# Editing a nanobody against a HicB-like antitoxin

The starting design is a nanobody of 123 residues that rests against a helical face of its target, a HicB-like antitoxin domain-containing protein from Bacteroidota.

Target sequence: MTITAIIEQGEDGWLVGQLKEFPAVIDQGKTVEELKQNLLAGLQFYLEVQADLTTQEYAGRTYTQESLVA

Starting design: QVKLEESGGGSVQAGGSLRLSCAASGHTSDRVSMGWFRQVPGKEREGVARILLSDDLAWYADSVRDRFTISQDNAKNTVYLQMNSLKLEDTAIYYCTLLQISDDSNTPFYLVWGQGTQVTVSS

Numbering runs sequentially along each chain, not by an antibody scheme. All structures and binding effects here are model predictions, and experiments might show otherwise.

The binder's Phe37, Arg50, Thr97, Leu99 and Leu111 surround the target's Phe45. Binder Arg50 also forms salt bridges with target Glu48 and Asp52, while the framework's Arg45 and Trp113 hydrogen-bond to target Asn38 and Asp27, respectively. Each design edits the template, meaning the best binder so far, and is compared with it.

## D55T and L99I

Q: Binder Asp55 in CDR2 grazes target Gln56, and Leu99 in CDR3 lies against target Phe45, Tyr46 and Val49. Do D55T and L99I raise, lower or preserve predicted binding?

A: They lower it. No reliable pose emerges. Isoleucine branches nearer the backbone and may fit poorly, but the lost charge could also matter.

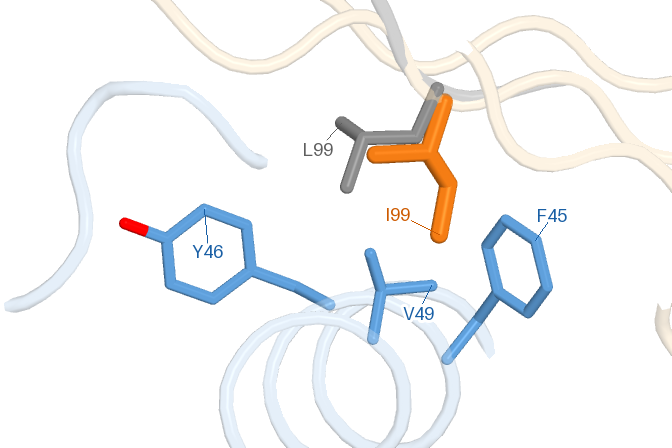
L99I laid onto the template's pose near target Phe45, Tyr46 and Val49, with the old side chain gray, the new one orange and target residues blue. These views use one predicted model apiece and draw its polar contacts as dashes; only those that persist from model to model count as bonds in the text.

## S33P and L99F

Q: Binder Ser33 in CDR1 touches target Val49, as does Leu99. Should a design with S33P and L99F bind worse than the template?

A: Yes, it is predicted to bind worse, and its placement is uncertain. Proline constrains the backbone and phenylalanine adds bulk, so either might disturb the fit.

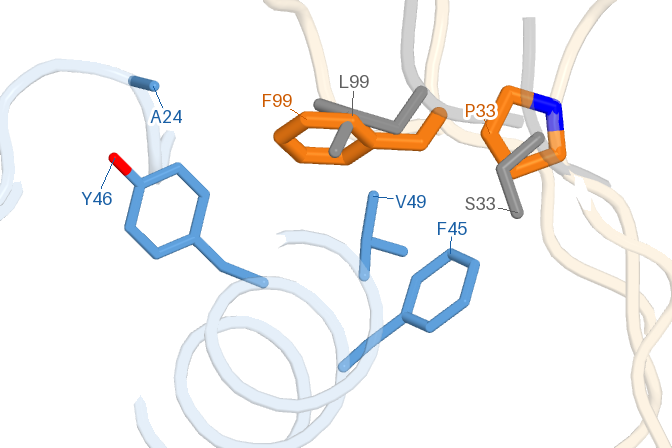
L99F and S33P with target Phe45, Tyr46 and Val49.

## L52F and L99I

Q: Binder Leu52 in CDR2 meets target Leu53, while Leu99 sits by target Phe45. With L52F and L99I, is less affinity expected?

A: Yes, less is expected, with no dependable pose. Both edits stay hydrophobic, which suggests that shape matters at one or both sites.

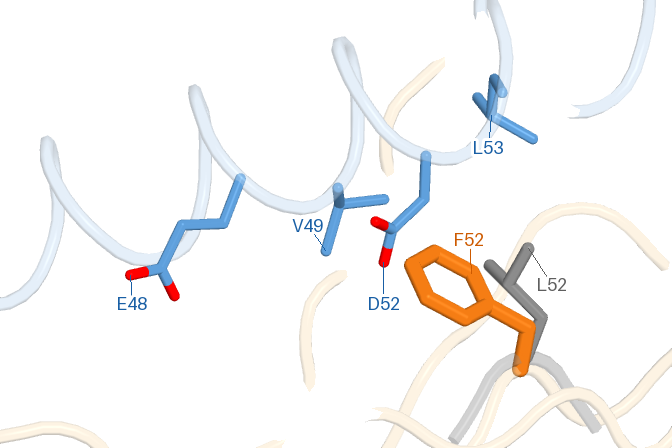
L52F laid onto the template's pose near target Val49, Asp52 and Leu53.

## D55L

Q: Binder Asp55 only brushes target Gln56. True or false: D55L strengthens predicted binding.

A: False; predicted binding weakens, and the binder finds no convincing position. So light a contact hardly explains this, though an acidic side chain may suit this polar edge better than a greasy one.

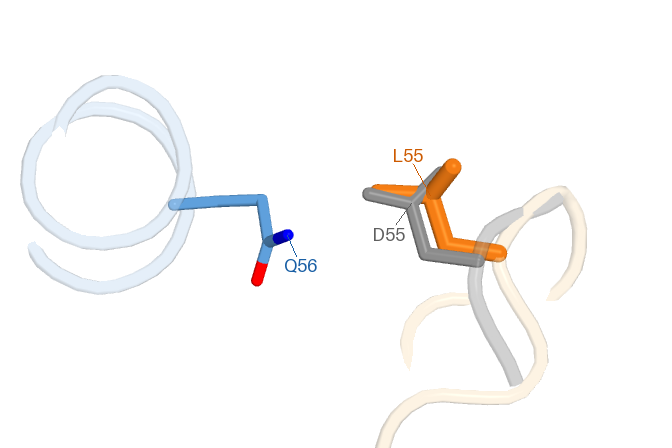
D55L beside target Gln56.

## R50W and L111H

Q: Binder Arg50 in CDR2 pairs with target Glu48 and Asp52, and Leu111 in CDR3 covers target Gly42 and Phase-matched aromatic neighbor Phe45. Are R50W and L111H a gain or a loss?

A: A predicted loss, without a trustworthy pose. Tryptophan cannot form arginine's salt bridges, a plausible cost, although histidine may contribute.

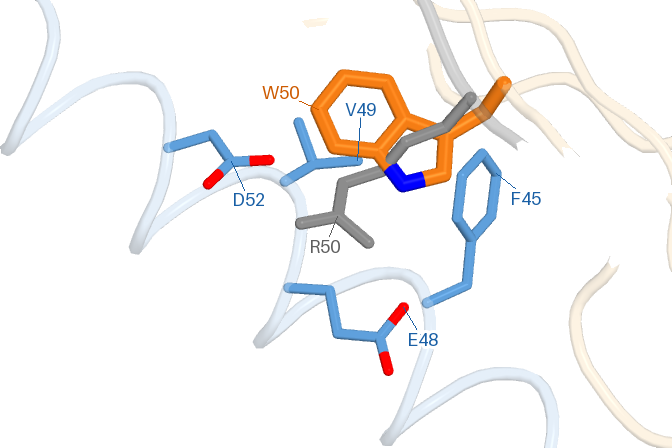
R50W with target Phe45, Glu48 and Asp52.

## S33R and Y110S

Q: Binder Ser33 lies against target Val49, and Tyr110 in CDR3 skims target Ala24. Do S33R and Y110S raise, lower or preserve computed binding?

A: They lower it, leaving the pose unresolved. A long, charged arginine may crowd the valine, but the loss of the tyrosine ring is not tested separately.

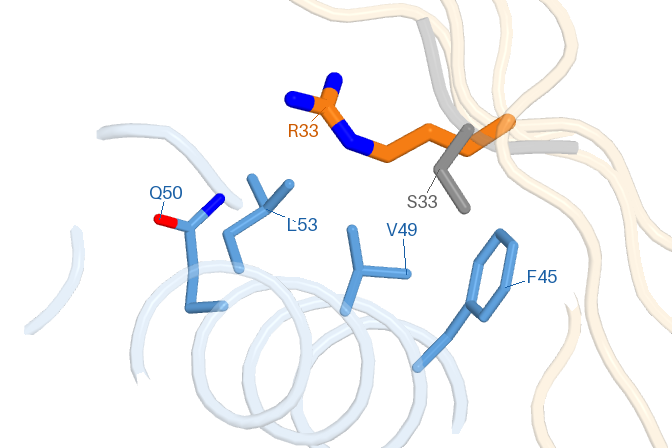
S33R near target Phe45, Val49 and Leu53.

## L99F and L111H

Q: Binder Leu99 and Leu111 both touch target Phe45. Should a design with L99F and L111H bind worse than the template?

A: Yes, the prediction is worse, with no firm placement. Swapping both leucines for rigid rings may upset the packing around that phenylalanine.

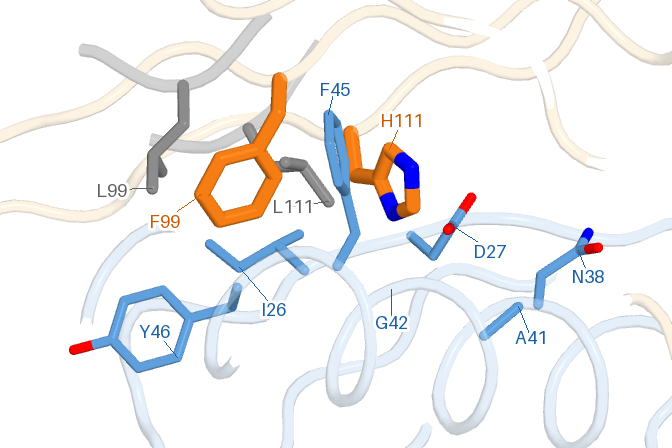
L111H and L99F with target Gly42, Phe45 and Tyr46.

## G35T and F109K

Q: Binder Gly35 in CDR1 just reaches target Phe45, and Phe109 in CDR3 leans on target Tyr46. Is less affinity expected with G35T and F109K?

A: Yes, less is expected, and the docking is unreliable. Lysine gives up an aromatic contact, while threonine needs room that glycine does not; either could be responsible.

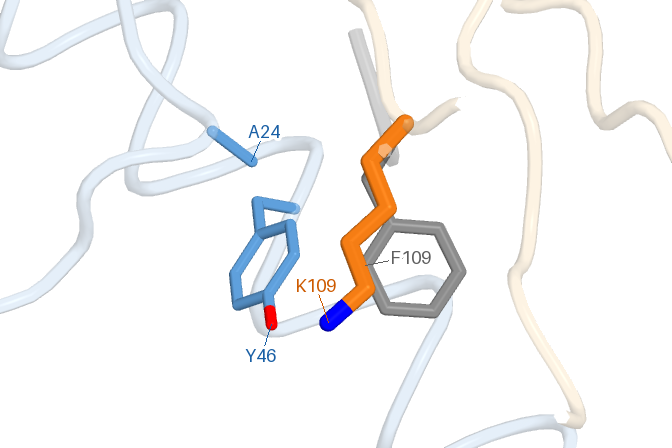
F109K laid onto the template's pose near target Ala24 and Tyr46.

## R50S and L111I

Q: Binder Arg50 bridges target Glu48 and Asp52, and Leu111 contacts target Gly42 and Phe45. True or false: R50S with L111I strengthens modelled binding.

A: False; modelled binding weakens, and no clear pose appears. Serine lacks arginine's reach and charge, which probably matters, though isoleucine's share is unknown.

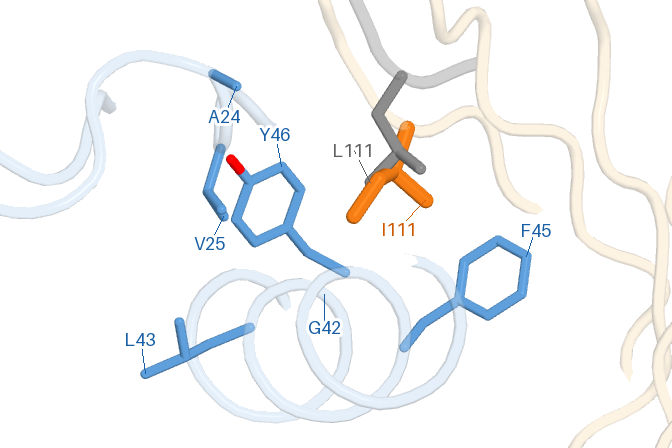
L111I near target Gly42, Phe45 and Tyr46.

## T97I and L111Q

Q: Binder Thr97 in CDR3 touches target Phe45, and Leu111 touches both Phe45 and Gly42. Are T97I and L111Q a gain or a loss?

A: A predicted gain. Ile97 keeps the Phe45 contact with a more hydrophobic side chain. Gln111 leaves Phe45, touches target Ala24 and Gly42, and hydrogen-bonds to the Gly42 backbone. Either change could help, and both enter the template.

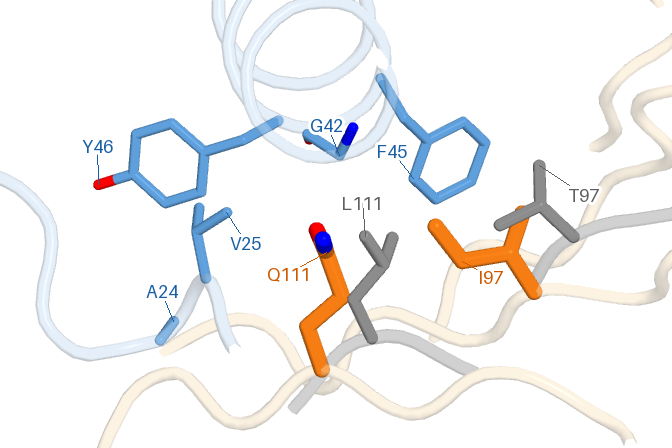
L111Q and T97I with target Ala24, Gly42 and Phe45.

## D55N and I97R

Q: Binder Asp55 grazes target Gln56, and Ile97 rests on target Phe45. Do D55N and I97R raise, lower or preserve predicted binding?

A: They lower it sharply, and no credible pose remains. Burying a charge in the hydrophobic core is the likelier cause, though the acid at position 55 also disappears.

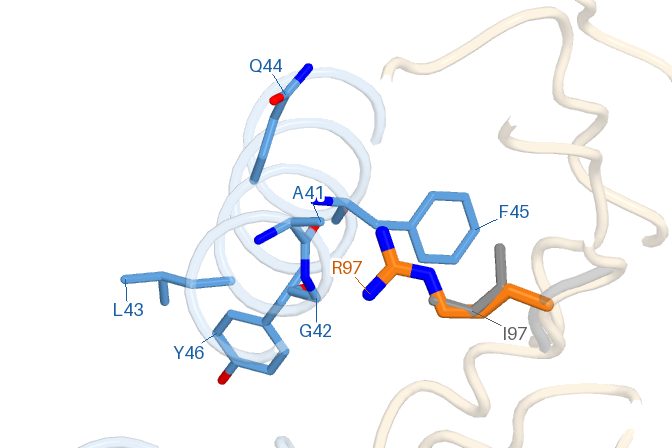
I97R laid onto the template's pose near target Ala41, Gly42 and Phe45.

## R31I and T107V

Q: Binder Arg31 in CDR1 brushes target Leu53, while Thr107 in CDR3 makes no lasting contact. Should a design with R31I and T107V bind worse than the template?

A: No, it is predicted to bind better, and both edits carry forward. Neither new residue steadily touches the target. Elsewhere, binder Val32 gains target Leu53, and Ser54 hydrogen-bonds to target Gln56. Binder Leu57, Leu99 and Ile101 lose target Gln56, Phe45 and Val49, respectively. The loops may settle differently, but these contacts do not clearly explain the gain.

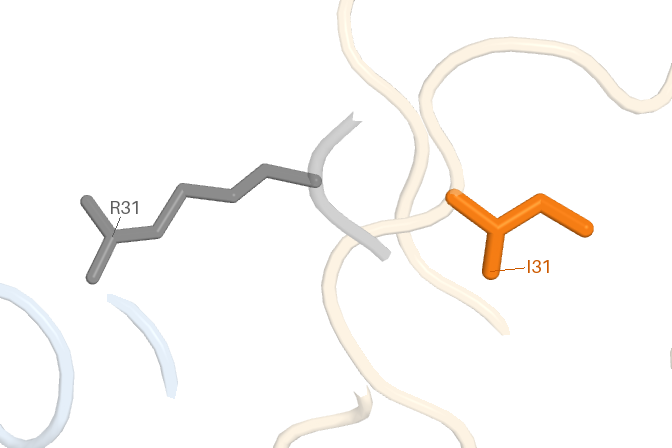
R31I with the old binder laid onto the new pose and no target residue close enough to draw.

## Q111Y

Q: Binder Gln111 touches target Gly42 and hydrogen-bonds to its backbone. Is less affinity expected with Q111Y?

A: No, more is expected, and Tyr111 joins the template. It contacts target Val25, Asp27 and Gly42, and hydrogen-bonds to Asp27 and the Ile26 backbone. A ring tipped with a hydroxyl seems well suited to spanning helix and strand.

Binder Leu99 also regains target Phe45, and Val107 reaches target Ala24. In exchange, binder Arg45 loses a salt bridge to target Asp27 and its packing against Asn38, and Trp113 leaves target Gly42.

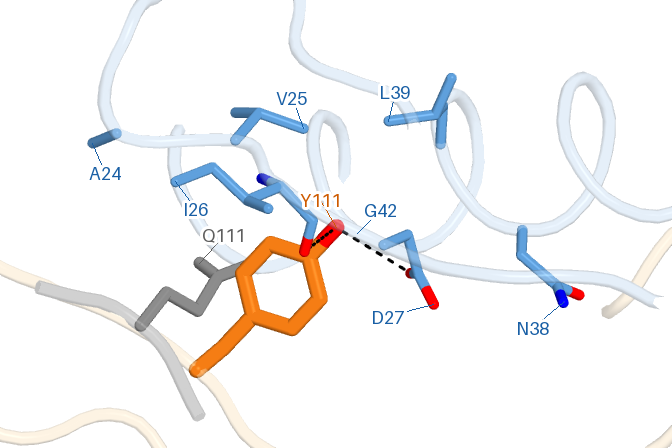
Q111Y with target Val25, Ile26, Asp27 and Gly42.

## Y111R

Q: Binder Tyr111 spans target Val25, Ile26, Asp27 and Gly42. True or false: Y111R strengthens predicted binding.

A: False; predicted binding becomes far weaker. Arg111 still bonds to the Ile26 backbone and touches Asp27, but the Asp27 hydrogen bond and the Val25 and Gly42 contacts vanish. Binder Val107 also leaves target Ala24. An opposite charge beside Asp27 apparently cannot replace the ring's fit.

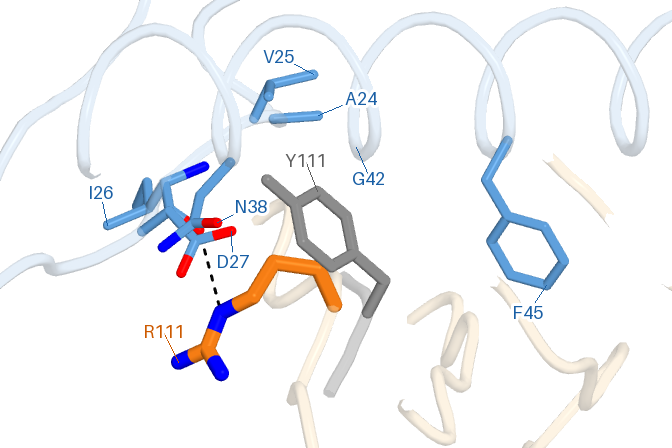
Y111R with target Val25, Ile26, Asp27 and Gly42.

## R50N and Y111S

Q: Binder Arg50 holds target Glu48 and Asp52, while Tyr111 bonds to target Ile26 and Asp27. Are R50N and Y111S a gain or a loss?

A: A large predicted loss, with no settled pose. Asparagine has no charge, and serine's hydroxyl is probably too close to the backbone to reach the strand. Their separate costs are unknown.

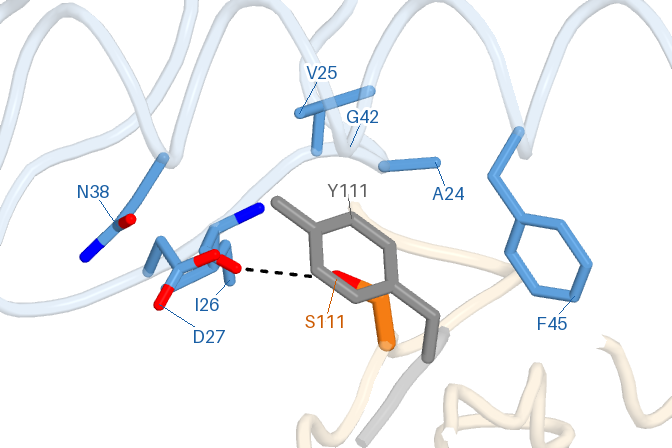
Y111S near target Ile26, Asp27 and Gly42.

## L98R and L99V

Q: In the binder's CDR3, Leu98 skims target Phe45, and Leu99 lies against Phe45 and Tyr46. Do L98R and L99V raise, lower or preserve computed binding?

A: They lower it greatly, and the binder cannot be reliably placed. Valine may be too short, or arginine may disturb the base of the loop.

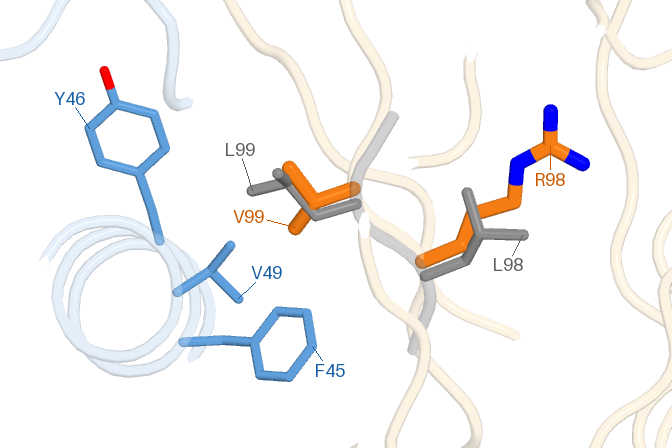
L99V and L98R with target Phe45, Tyr46 and Val49.

## D55E and Y110R

Q: Binder Asp55 now hydrogen-bonds to target Gln56, and Tyr110 grazes target Ala24. Should a design with D55E and Y110R bind worse than the template?

A: No, it is predicted to bind better, and both edits are kept. Glu55 retains the negative charge and rests against Gln56 without the hydrogen bond, while Arg110 has no persistent target contact. Binder Ser54 loses its bond to Gln56, and Leu99 loses target Tyr46. These contacts leave the gain unexplained.

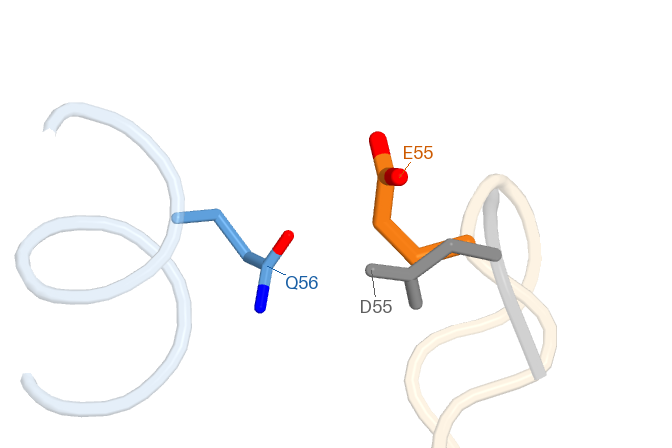
D55E beside target Gln56.

## Y111D

Q: Binder Tyr111 covers target Val25 and Gly42 and bonds to Ile26 and Asp27. Is less affinity expected with Y111D?

A: Yes, far less is expected, with no secure pose. Aspartate removes the ring and brings a negative charge near target Asp27, probably adding repulsion to lost packing.

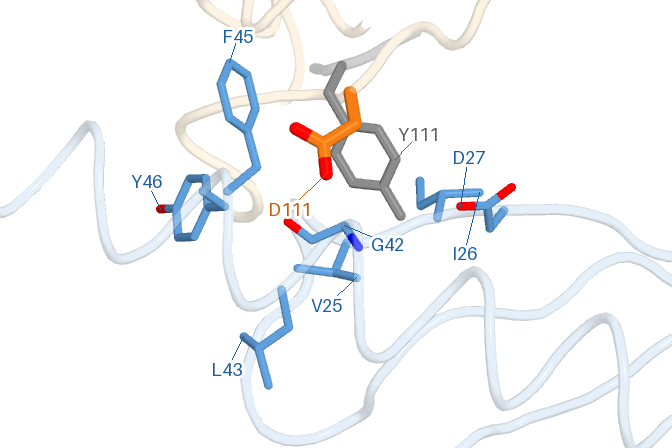
Y111D laid onto the template's pose near target Val25, Ile26, Asp27 and Gly42.

## The resulting design

The best design carries R31I, D55E, T97I, T107V, Y110R and L111Y relative to the start. Its predicted binding is far better, and its interface is modelled with confidence.

Final sequence: QVKLEESGGGSVQAGGSLRLSCAASGHTSDIVSMGWFRQVPGKEREGVARILLSEDLAWYADSVRDRFTISQDNAKNTVYLQMNSLKLEDTAIYYCILLQISDDSNVPFRYVWGQGTQVTVSS

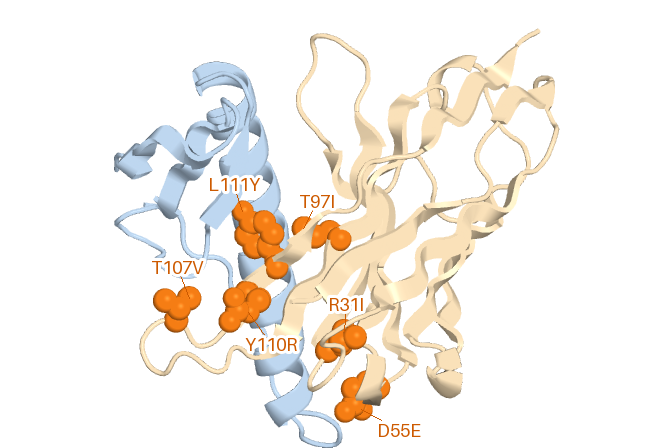
The whole final complex, with the target pale blue, the binder pale orange and the side chains that differ from the start as orange spheres.

## What this target wants

The predictions favor a hydrophobic core around target Phe45, supplied by binder Phe37, Ile97 and Leu99. Along the same face, binder Ser33 meets target Val49, Val32 and Leu52 meet target Leu53, and Phe109 meets target Tyr46 and Gln50. Binder Val107 covers the target's loop at Pro23 and Ala24.

Around that core, they favor well-placed polar partners: binder Arg50 for target Glu48 and Asp52, Arg45 for target Asn38, Trp113 for target Asp27, and an acidic residue at 55 beside target Gln56. The clearest preference, supported by single edits, is tyrosine at binder position 111, which combines packing with hydrogen bonds to the target's strand.

They disfavor arginine or aspartate at 111 and leucine at 55. Replacing Arg50, Leu99, Ser33 or Phe109, or putting arginine at 97 or 98, also looks best avoided, though that evidence comes only from paired edits.